Substitutions in a minibinder against a bacterial thioredoxin-dependent peroxiredoxin

Target sequence: MLQDKLQTLKKQIYQNMSKDQTENFDKQVKELKDNNFADKSLKVGDEIPKFSLQNAKGETLNISEVLKDGAVIISFYRGGWCPYCNLELRSLQQSLPEFEKYGAKLIAISPEKPDNSLSTVEKNELKFEVLSDTDNNVARKFGIVYEFPEYLENTYNGFGLDLKEHNNSKKIELPIPATYVINQQGVIQYAFAEEDYTLRANMEDIIEALKAL

Starting binder: MDLLELKKKDYLSELKKKFKDLELYKEFPVLTVKIKYEGKKVMVFFYRDKNGDYKAIGYIPLD

This is the structural model for those sequences.
Amino acid sequence: MLQDKLQTLKKQIYQNMSKDQTENFDKQVKELKDNNFADKSLKVGDEIPKFSLQNAKGETLNISEVLKDGAVIISFYRGGWCPYCNLELRSLQQSLPEFEKYGAKLIAISPEKPDNSLSTVEKNELKFEVLSDTDNNVARKFGIVYEFPEYLENTYNGFGLDLKEHNNSKKIELPIPATYVINQQGVIQYAFAEEDYTLRANMEDIIEALKAL
Amino acid sequence: MDLLELKKKDYLSELKKKFKDLELYKEFPVLTVKIKYEGKKVMVFFYRDKNGDYKAIGYIPLD
Repeated sequence: MLQDKLQTLKKQIYQNMSKDQTENFDKQVKELKDNNFADKSLKVGDEIPKFSLQNAKGETLNISEVLKDGAVIISFYRGGWCPYCNLELRSLQQSLPEFEKYGAKLIAISPEKPDNSLSTVEKNELKFEVLSDTDNNVARKFGIVYEFPEYLENTYNGFGLDLKEHNNSKKIELPIPATYVINQQGVIQYAFAEEDYTLRANMEDIIEALKAL
Repeated sequence: MDLLELKKKDYLSELKKKFKDLELYKEFPVLTVKIKYEGKKVMVFFYRDKNGDYKAIGYIPLD
């Protein structure tokens, strides 16, 4: 199960980082949970926003055109730099034939620019659409965008990340992980959205939602 | 865990010597490396520490 693999990966990462670093990771999650941040996300029964985004090849994909051909699975992820995201994307790839058996298209969306989305596609050998939402414009309409906390900036600077080079502001924004099954009318039929970035939707739950359409 | 323990400052350099077929994906803050170890494909994640050393923090199997 994906959640067991995610938990194993989390244990590895936490064992190889300092207590101060892991406490800051946990603090971020606790703050989002204490504010009920995931309650702001789109829910089952909501209609998704219209949008067009570039895929990893630089081609424009329009969500309304994709929905004409069948149901859509949208998975929002943080970026190919995130180990948990790589594990999720590979699990989605392994389940892709089953999703396609129910006529669904799988689309992953992140704030990564197209070149970085291409790297994510190549390293994970993905055969589904990966779209770049570089300013989080689409993710914000889903209600899943949060502000990267200042105390994690110091932790990431210790990793060699220059946060000023990665945004047009003093702040960095990321989506919480979220997965949606959307019918051809653009209505959400399954929603997973979690403040804890180490959690992802189970493939089995996505498949059950597809079966119920 | 023991696979991911770094004994030298330039662990990435040692991987490049040991695995001729490794694929490197430079992404901030994580460096991703794909290797084939004992017949299995593995993706290894590295963070660059404040001293400039790449420290392995986790891995996932790819098979």

All structures and binding outcomes here come from prediction rather than experiment.

1. Is this binder improved by F45M? Result: It appears not; predicted binding worsens. In the binder's third strand, F45 rests against target P83 and N86. Methionine keeps N86 and reaches L87 but lets go of P83, which suggests that a flat ring suits the proline better than a flexible chain does. The starting binder remains the reference, the best design so far, on which each new variant is built.

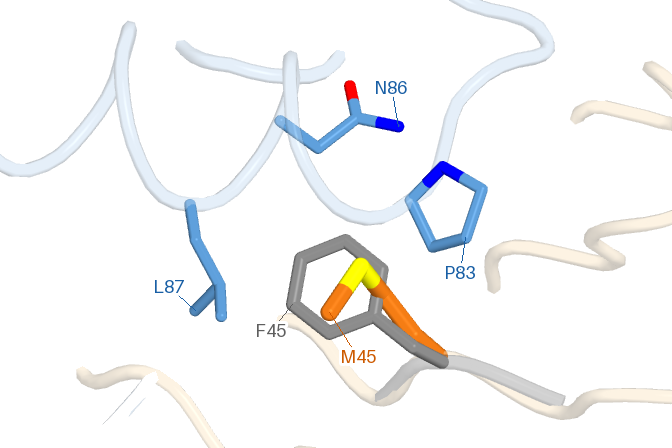
F45M beside target P83, N86 and L87, with the old side chain gray, the new one orange and target residues blue, and the old binder laid onto the new pose. These views use one predicted model apiece and draw its polar contacts as dashes; some don't hold up in repeat predictions, and the text doesn't count them.

2. Does V30G do anything to binding at all? Result: Yes, it is predicted to strengthen it. Binder loop residue V30 leans on target W81, whereas glycine only grazes W81, F159 and L161. The binder shifts: its L31 gains a backbone hydrogen bond with target F159, its K26 a salt bridge with E122, and its F28 a contact with K123. Removing the branched side chain may let the loop settle more favorably. This variant becomes the reference.

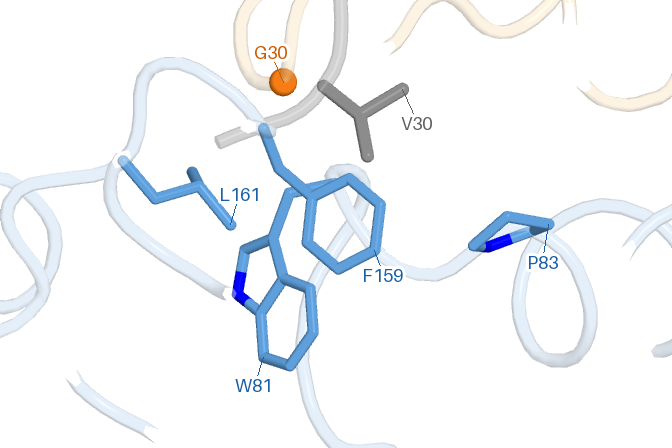
V30G with target W81, P83, F159 and L161.

3. Does G30V+Y47F reduce the binder's affinity for the target? Result: Yes, predicted affinity decreases. Valine returns to target W81, the pose shifts, and binder K26 and F28 lose their new contacts. In the third strand, Y47 lies against target M17, Q21, T155, G158 and F159 and hydrogen-bonds to Q21; phenylalanine, lacking the hydroxyl, meets Y156 instead. Undoing V30G could explain the decline, so the cost of Y47F is uncertain.

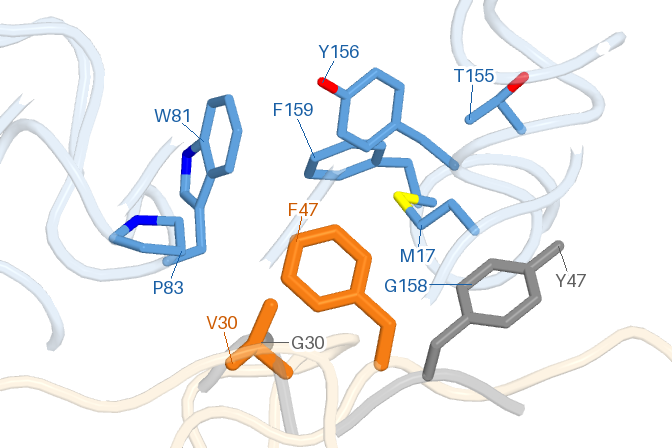
G30V+Y47F with target M17, W81, Y156 and F159.

4. What does Y47G+L62D do to the strength of the complex? Result: It greatly weakens the modelled complex. Glycine gives up the broad contact of binder Y47 and merely brushes target G158. Near the binder's C-terminus, D62 replaces leucine's packing against target R90 with a salt bridge. The lost ring is a plausible cause, though the two substitutions are not tested apart.

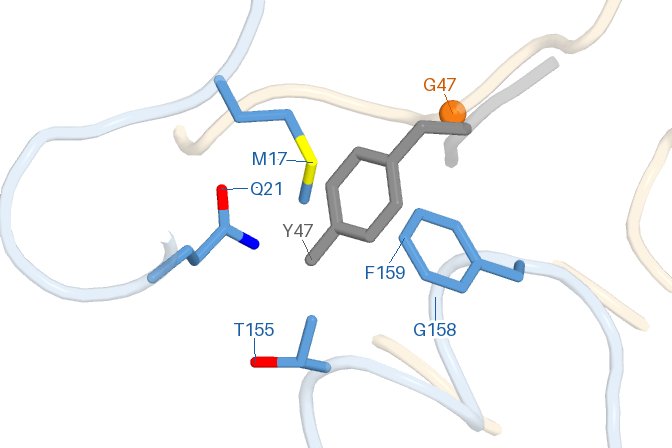
Y47G with target M17, Q21, T155, G158 and F159.

5. Is this binder improved by F28L+K55E? Result: It appears not; predicted binding is far worse. In the first strand, leucine still touches target K123, as F28 does. In the fourth, K55 donates a hydrogen bond to the backbone of target N16, which glutamate cannot do. The missing bond, the reversed charge or the smaller side chain at 28 could each contribute.

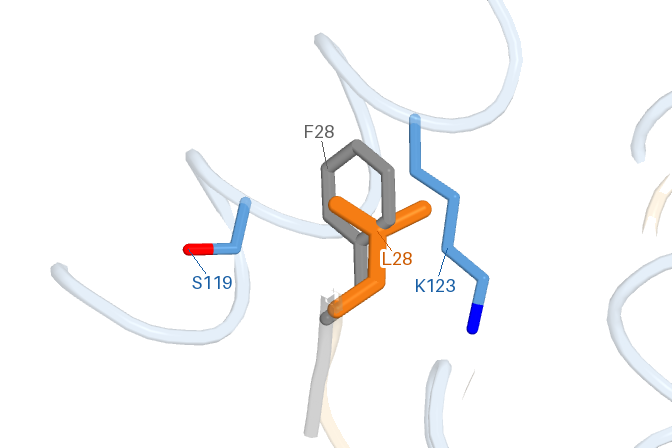
F28L with target S119 and K123.

6. Does R48K do anything to binding at all? Result: Not really, it is predicted to be about neutral. This third-strand position loses a side-chain hydrogen bond to the backbone of target N157 but keeps its main-chain bond with G158. The arginine's extra bond seems dispensable, at least while the positive charge remains. The reference keeps R48.

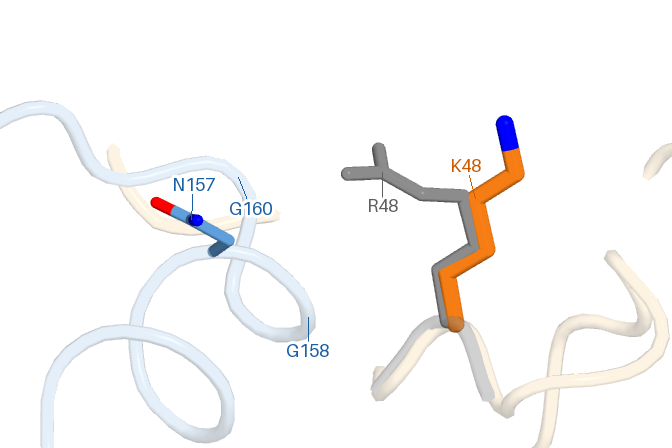
R48K with target N157, G158 and G160.

7. Does K26A+P29S reduce the binder's affinity for the target? Result: Yes, computed affinity decreases. Alanine removes the salt bridge from the binder's first strand to target E122. In the adjoining loop, P29 sits against target H166, while serine makes only glancing contacts. Both the lost charge pair and a more flexible loop are reasonable explanations.

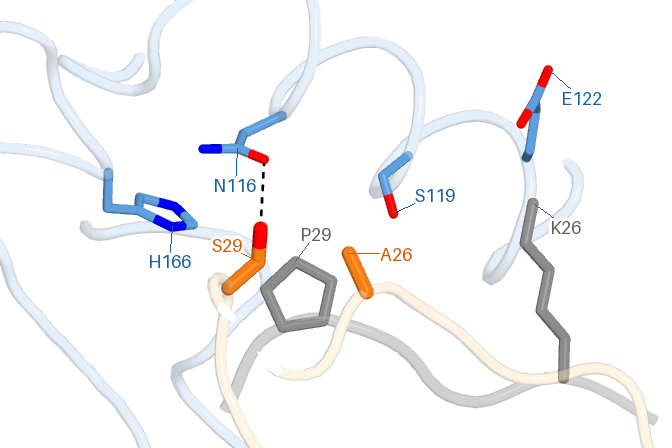
K26A+P29S with target N116, S119, E122 and H166.

8. What does G30F+F45M do to the strength of the complex? Result: It weakens it sharply in the prediction. The binder moves, and its new F30 takes up target P83, previously the partner of F45, while M45 is left skimming target L9. F45M is already unfavorable alone in variant 1, and a bulky residue at 30 probably disturbs the fit that glycine allows.

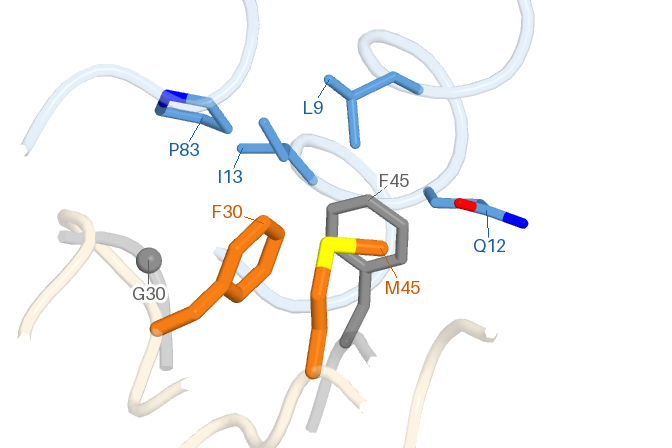
G30F+F45M with target L9, Q12, I13 and P83, the old binder laid onto the new pose.

9. Is this binder improved by L31N? Result: It appears not; predicted binding hardly changes. Both loop residues touch target F159 and pair with it backbone to backbone. Asparagine gives up contact with target G160 but adds hydrogen bonds to the main chain of G158 and F159, perhaps an even trade. The reference keeps L31.

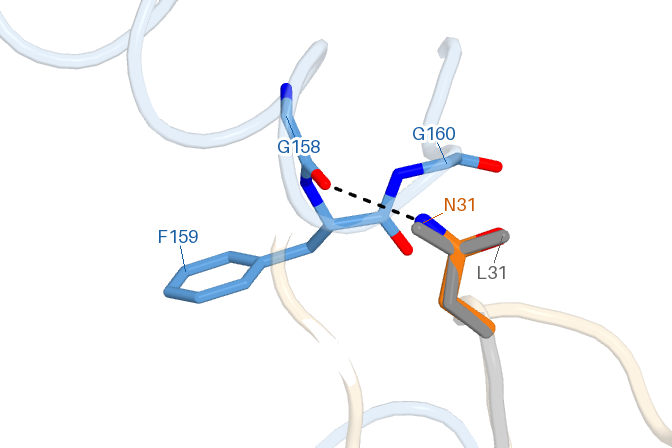
L31N with target G158, F159 and G160.

10. Does K34D+R48Q do anything to binding at all? Result: Yes, it is predicted to weaken it. In the second strand, K34 lies along target K123, bonds to its backbone and forms a salt bridge with E125. Aspartate pairs with target R90 instead, in a shifted pose. Binder Q48 loses the same bond as the tolerated K48, so the charge reversal at 34 is the likelier cause, although glutamine also removes a charge.

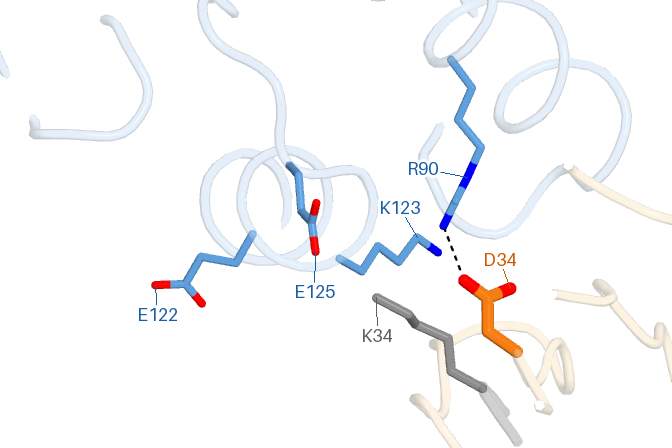
K34D with target R90, E122, K123 and E125.

11. Does L31F+F46M reduce the binder's affinity for the target? Result: No, predicted affinity seems steady. Binder F31 keeps the backbone bond with target F159 and adds contact with G158. Position 46, in the third strand, scarcely reaches the target with either side chain. Both sites appear tolerant, and neither substitution is carried forward.

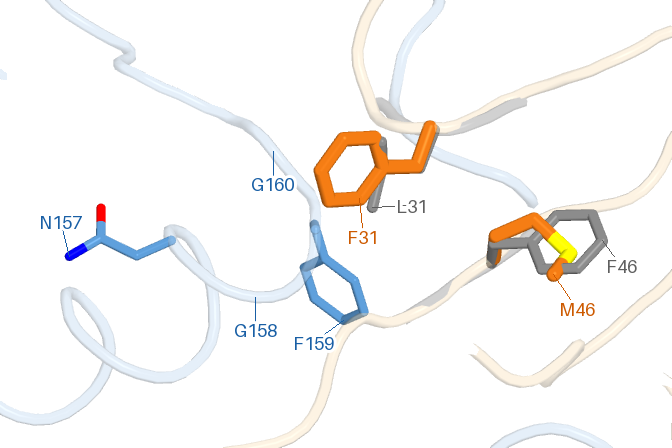
L31F+F46M with target N157, G158, F159 and G160.

12. What does K34L+K55E do to the strength of the complex? Result: It is predicted to weaken it severely. The variant cannot be placed reliably on the target, so its contacts are unknown. It removes two binder lysines that engage target K123, E125 and N16 in the reference. Both variants containing K55E fare very poorly, but neither isolates it.

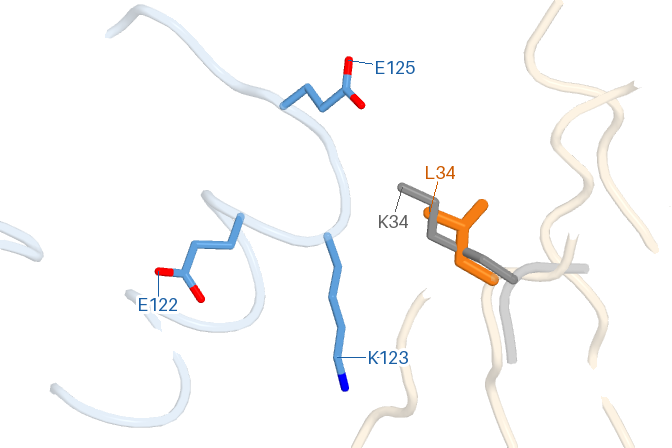
K34L with target E122, K123 and E125.

13. Is this binder improved by L31N+F45H? Result: It appears so; predicted binding strengthens. Where binder F45 touches only target P83, histidine fits against W81, C82 and P83 and hydrogen-bonds to N86. Binder N31 bonds to the backbone of target F159 through its side chain and touches L161. Since L31N alone is neutral, the gain likely comes from histidine, a ring that can also hydrogen-bond, possibly helped by N31. Both substitutions enter the reference.

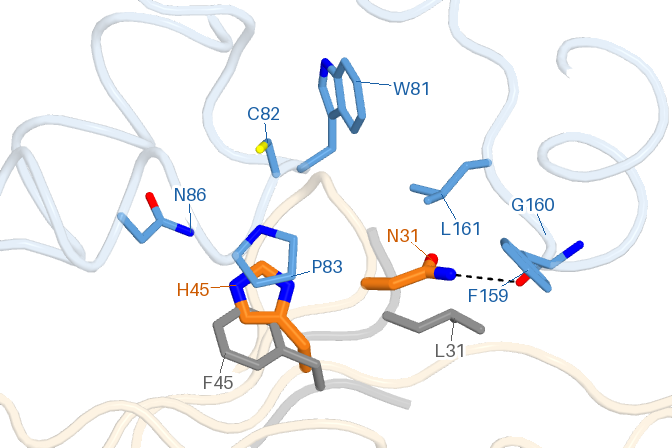
L31N+F45H with target W81, C82, P83, N86, F159 and L161.

14. Does F28Y+M43L do anything to binding at all? Result: Yes, it strengthens modelled binding. Tyrosine keeps the ring's contacts with target S119, E122 and K123, and leucine, in the third strand, keeps methionine's with N86 and K123. Binder T32 gains contact with target K123, while binder K34 and Y47 lose some packing. These changes do not clearly explain the gain or assign it to either substitution. The pair is carried into the reference.

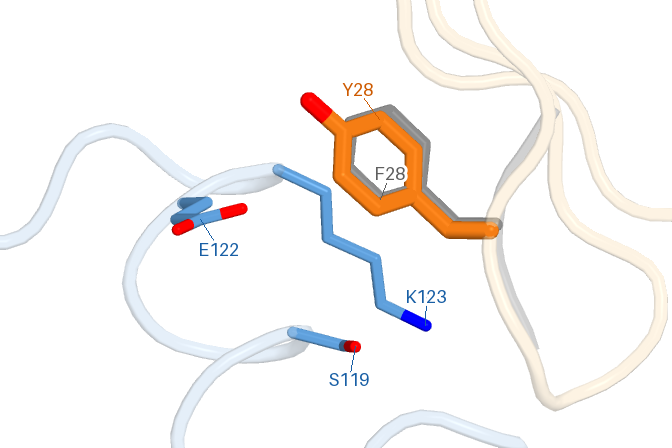
F28Y with target S119, E122 and K123.

15. Does R48H+Y59N reduce the binder's affinity for the target? Result: Yes, affinity is expected to decrease. Histidine keeps the main-chain bond with target F159 but loses arginine's bonds to the backbone of N157 and G158. In the fourth strand, the small N59 gives up tyrosine's contact with target Q12, and binder I57 parts from I13. A looser hold on either target helix could be responsible.

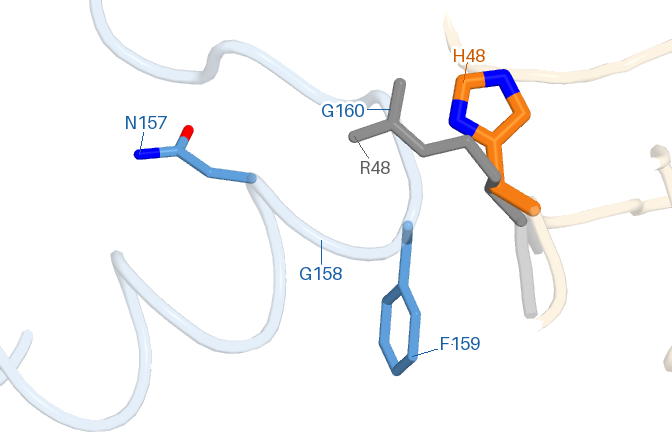
R48H with target N157, G158, F159 and G160.

16. What does Y28F+P29L do to the strength of the complex? Result: The predicted complex is much weaker. In the reference, these binder residues cover target N116, S119, E122 and K123. In the variant, the pose changes: F28 moves to the patch around target W81 and Y156, and L29 to I13, M17 and F159. Earlier references accommodate F28, so the loss of proline's rigidity is the stronger suspect, though it is not tested alone.

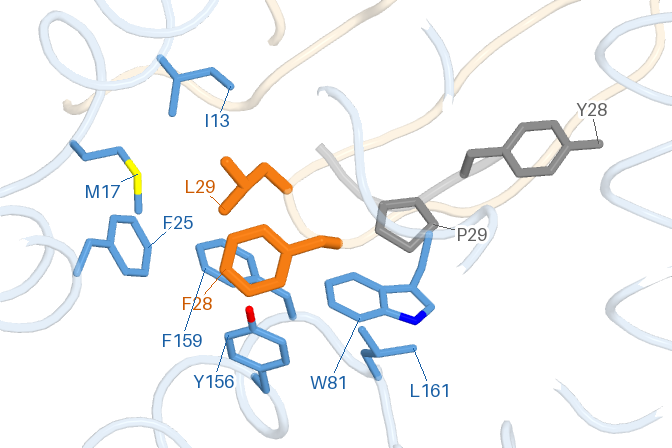
Y28F+P29L with target I13, M17, W81, Y156 and F159, the old binder laid onto the new pose.

17. Is this binder improved by K9M+K34R? Result: It appears not; computed binding worsens. Binder loop residue K9 only brushes target G160, and methionine finds no lasting partner. R34 reproduces lysine's interactions with target E122, K123 and E125. The contacts do not account for the decline.

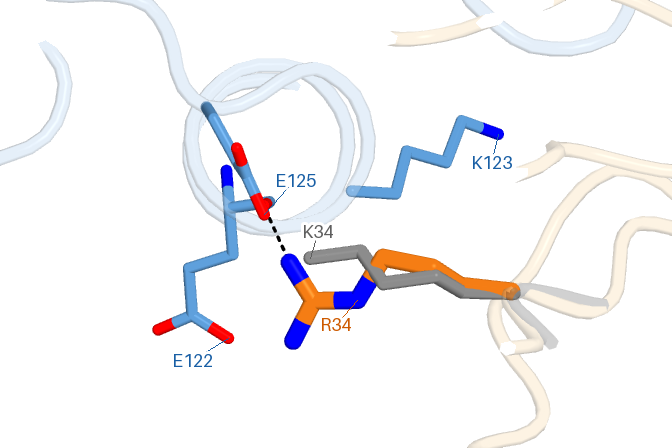
K34R with target E122, K123 and E125.

18. Does Y28V+Y47F do anything to binding at all? Result: Yes, it greatly weakens predicted binding. Valine hardly reaches target K123, where tyrosine spans S119, E122 and K123, and binder T32 and K34 also stop pressing against K123. Binder F47 keeps target F159 and L161 and adds M17. The contacts point toward the lost ring at 28, although a cost from Y47F cannot be excluded. The reference stands.

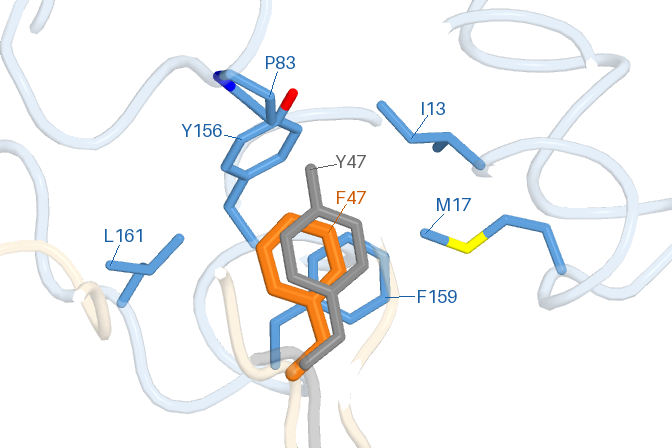
Y47F with target M17, Y156, F159 and L161.

The best design overall is variant 14, which carries F28Y+V30G+L31N+M43L+F45H. It is predicted to bind far better than the starting binder, and its interface is modelled with confidence.

Final binder: MDLLELKKKDYLSELKKKFKDLELYKEYPGNTVKIKYEGKKVLVHFYRDKNGDYKAIGYIPLD

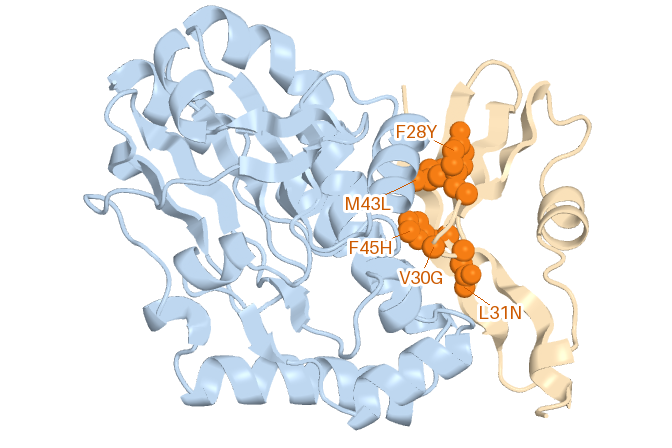
The final complex, with the target pale blue, the binder pale orange and side chains that differ from the start as orange spheres.

Along target N116 to E125, the predictions favor an aromatic ring at binder position 28, proline at 29 and lysine at 34. Binder T32 and L43 help surround target K123, and binder K34 and K41 pair with E125. Around target W81 to N86, they favor histidine at binder position 45, which combines ring packing with a hydrogen bond. Glycine at 30 is the only substitution shown to help on its own, probably by giving the loop room.

Near target N157 to L161, the favored binder has tyrosine at 47 and arginine at 48, where lysine is tolerated in an earlier reference, while position 31 accepts leucine, asparagine or phenylalanine. The large, mostly nonpolar binder residues I57, Y59, I60 and L62 cover the target's L9 to N16 helix and its N86, L87 and R90.

The predictions disfavor methionine at binder position 45. They also disfavor variants with bulk at 30, nonaromatic residues at 28 or 47, a replacement for P29, or acidic residues at 34 or 55, though these warnings rest largely on paired substitutions.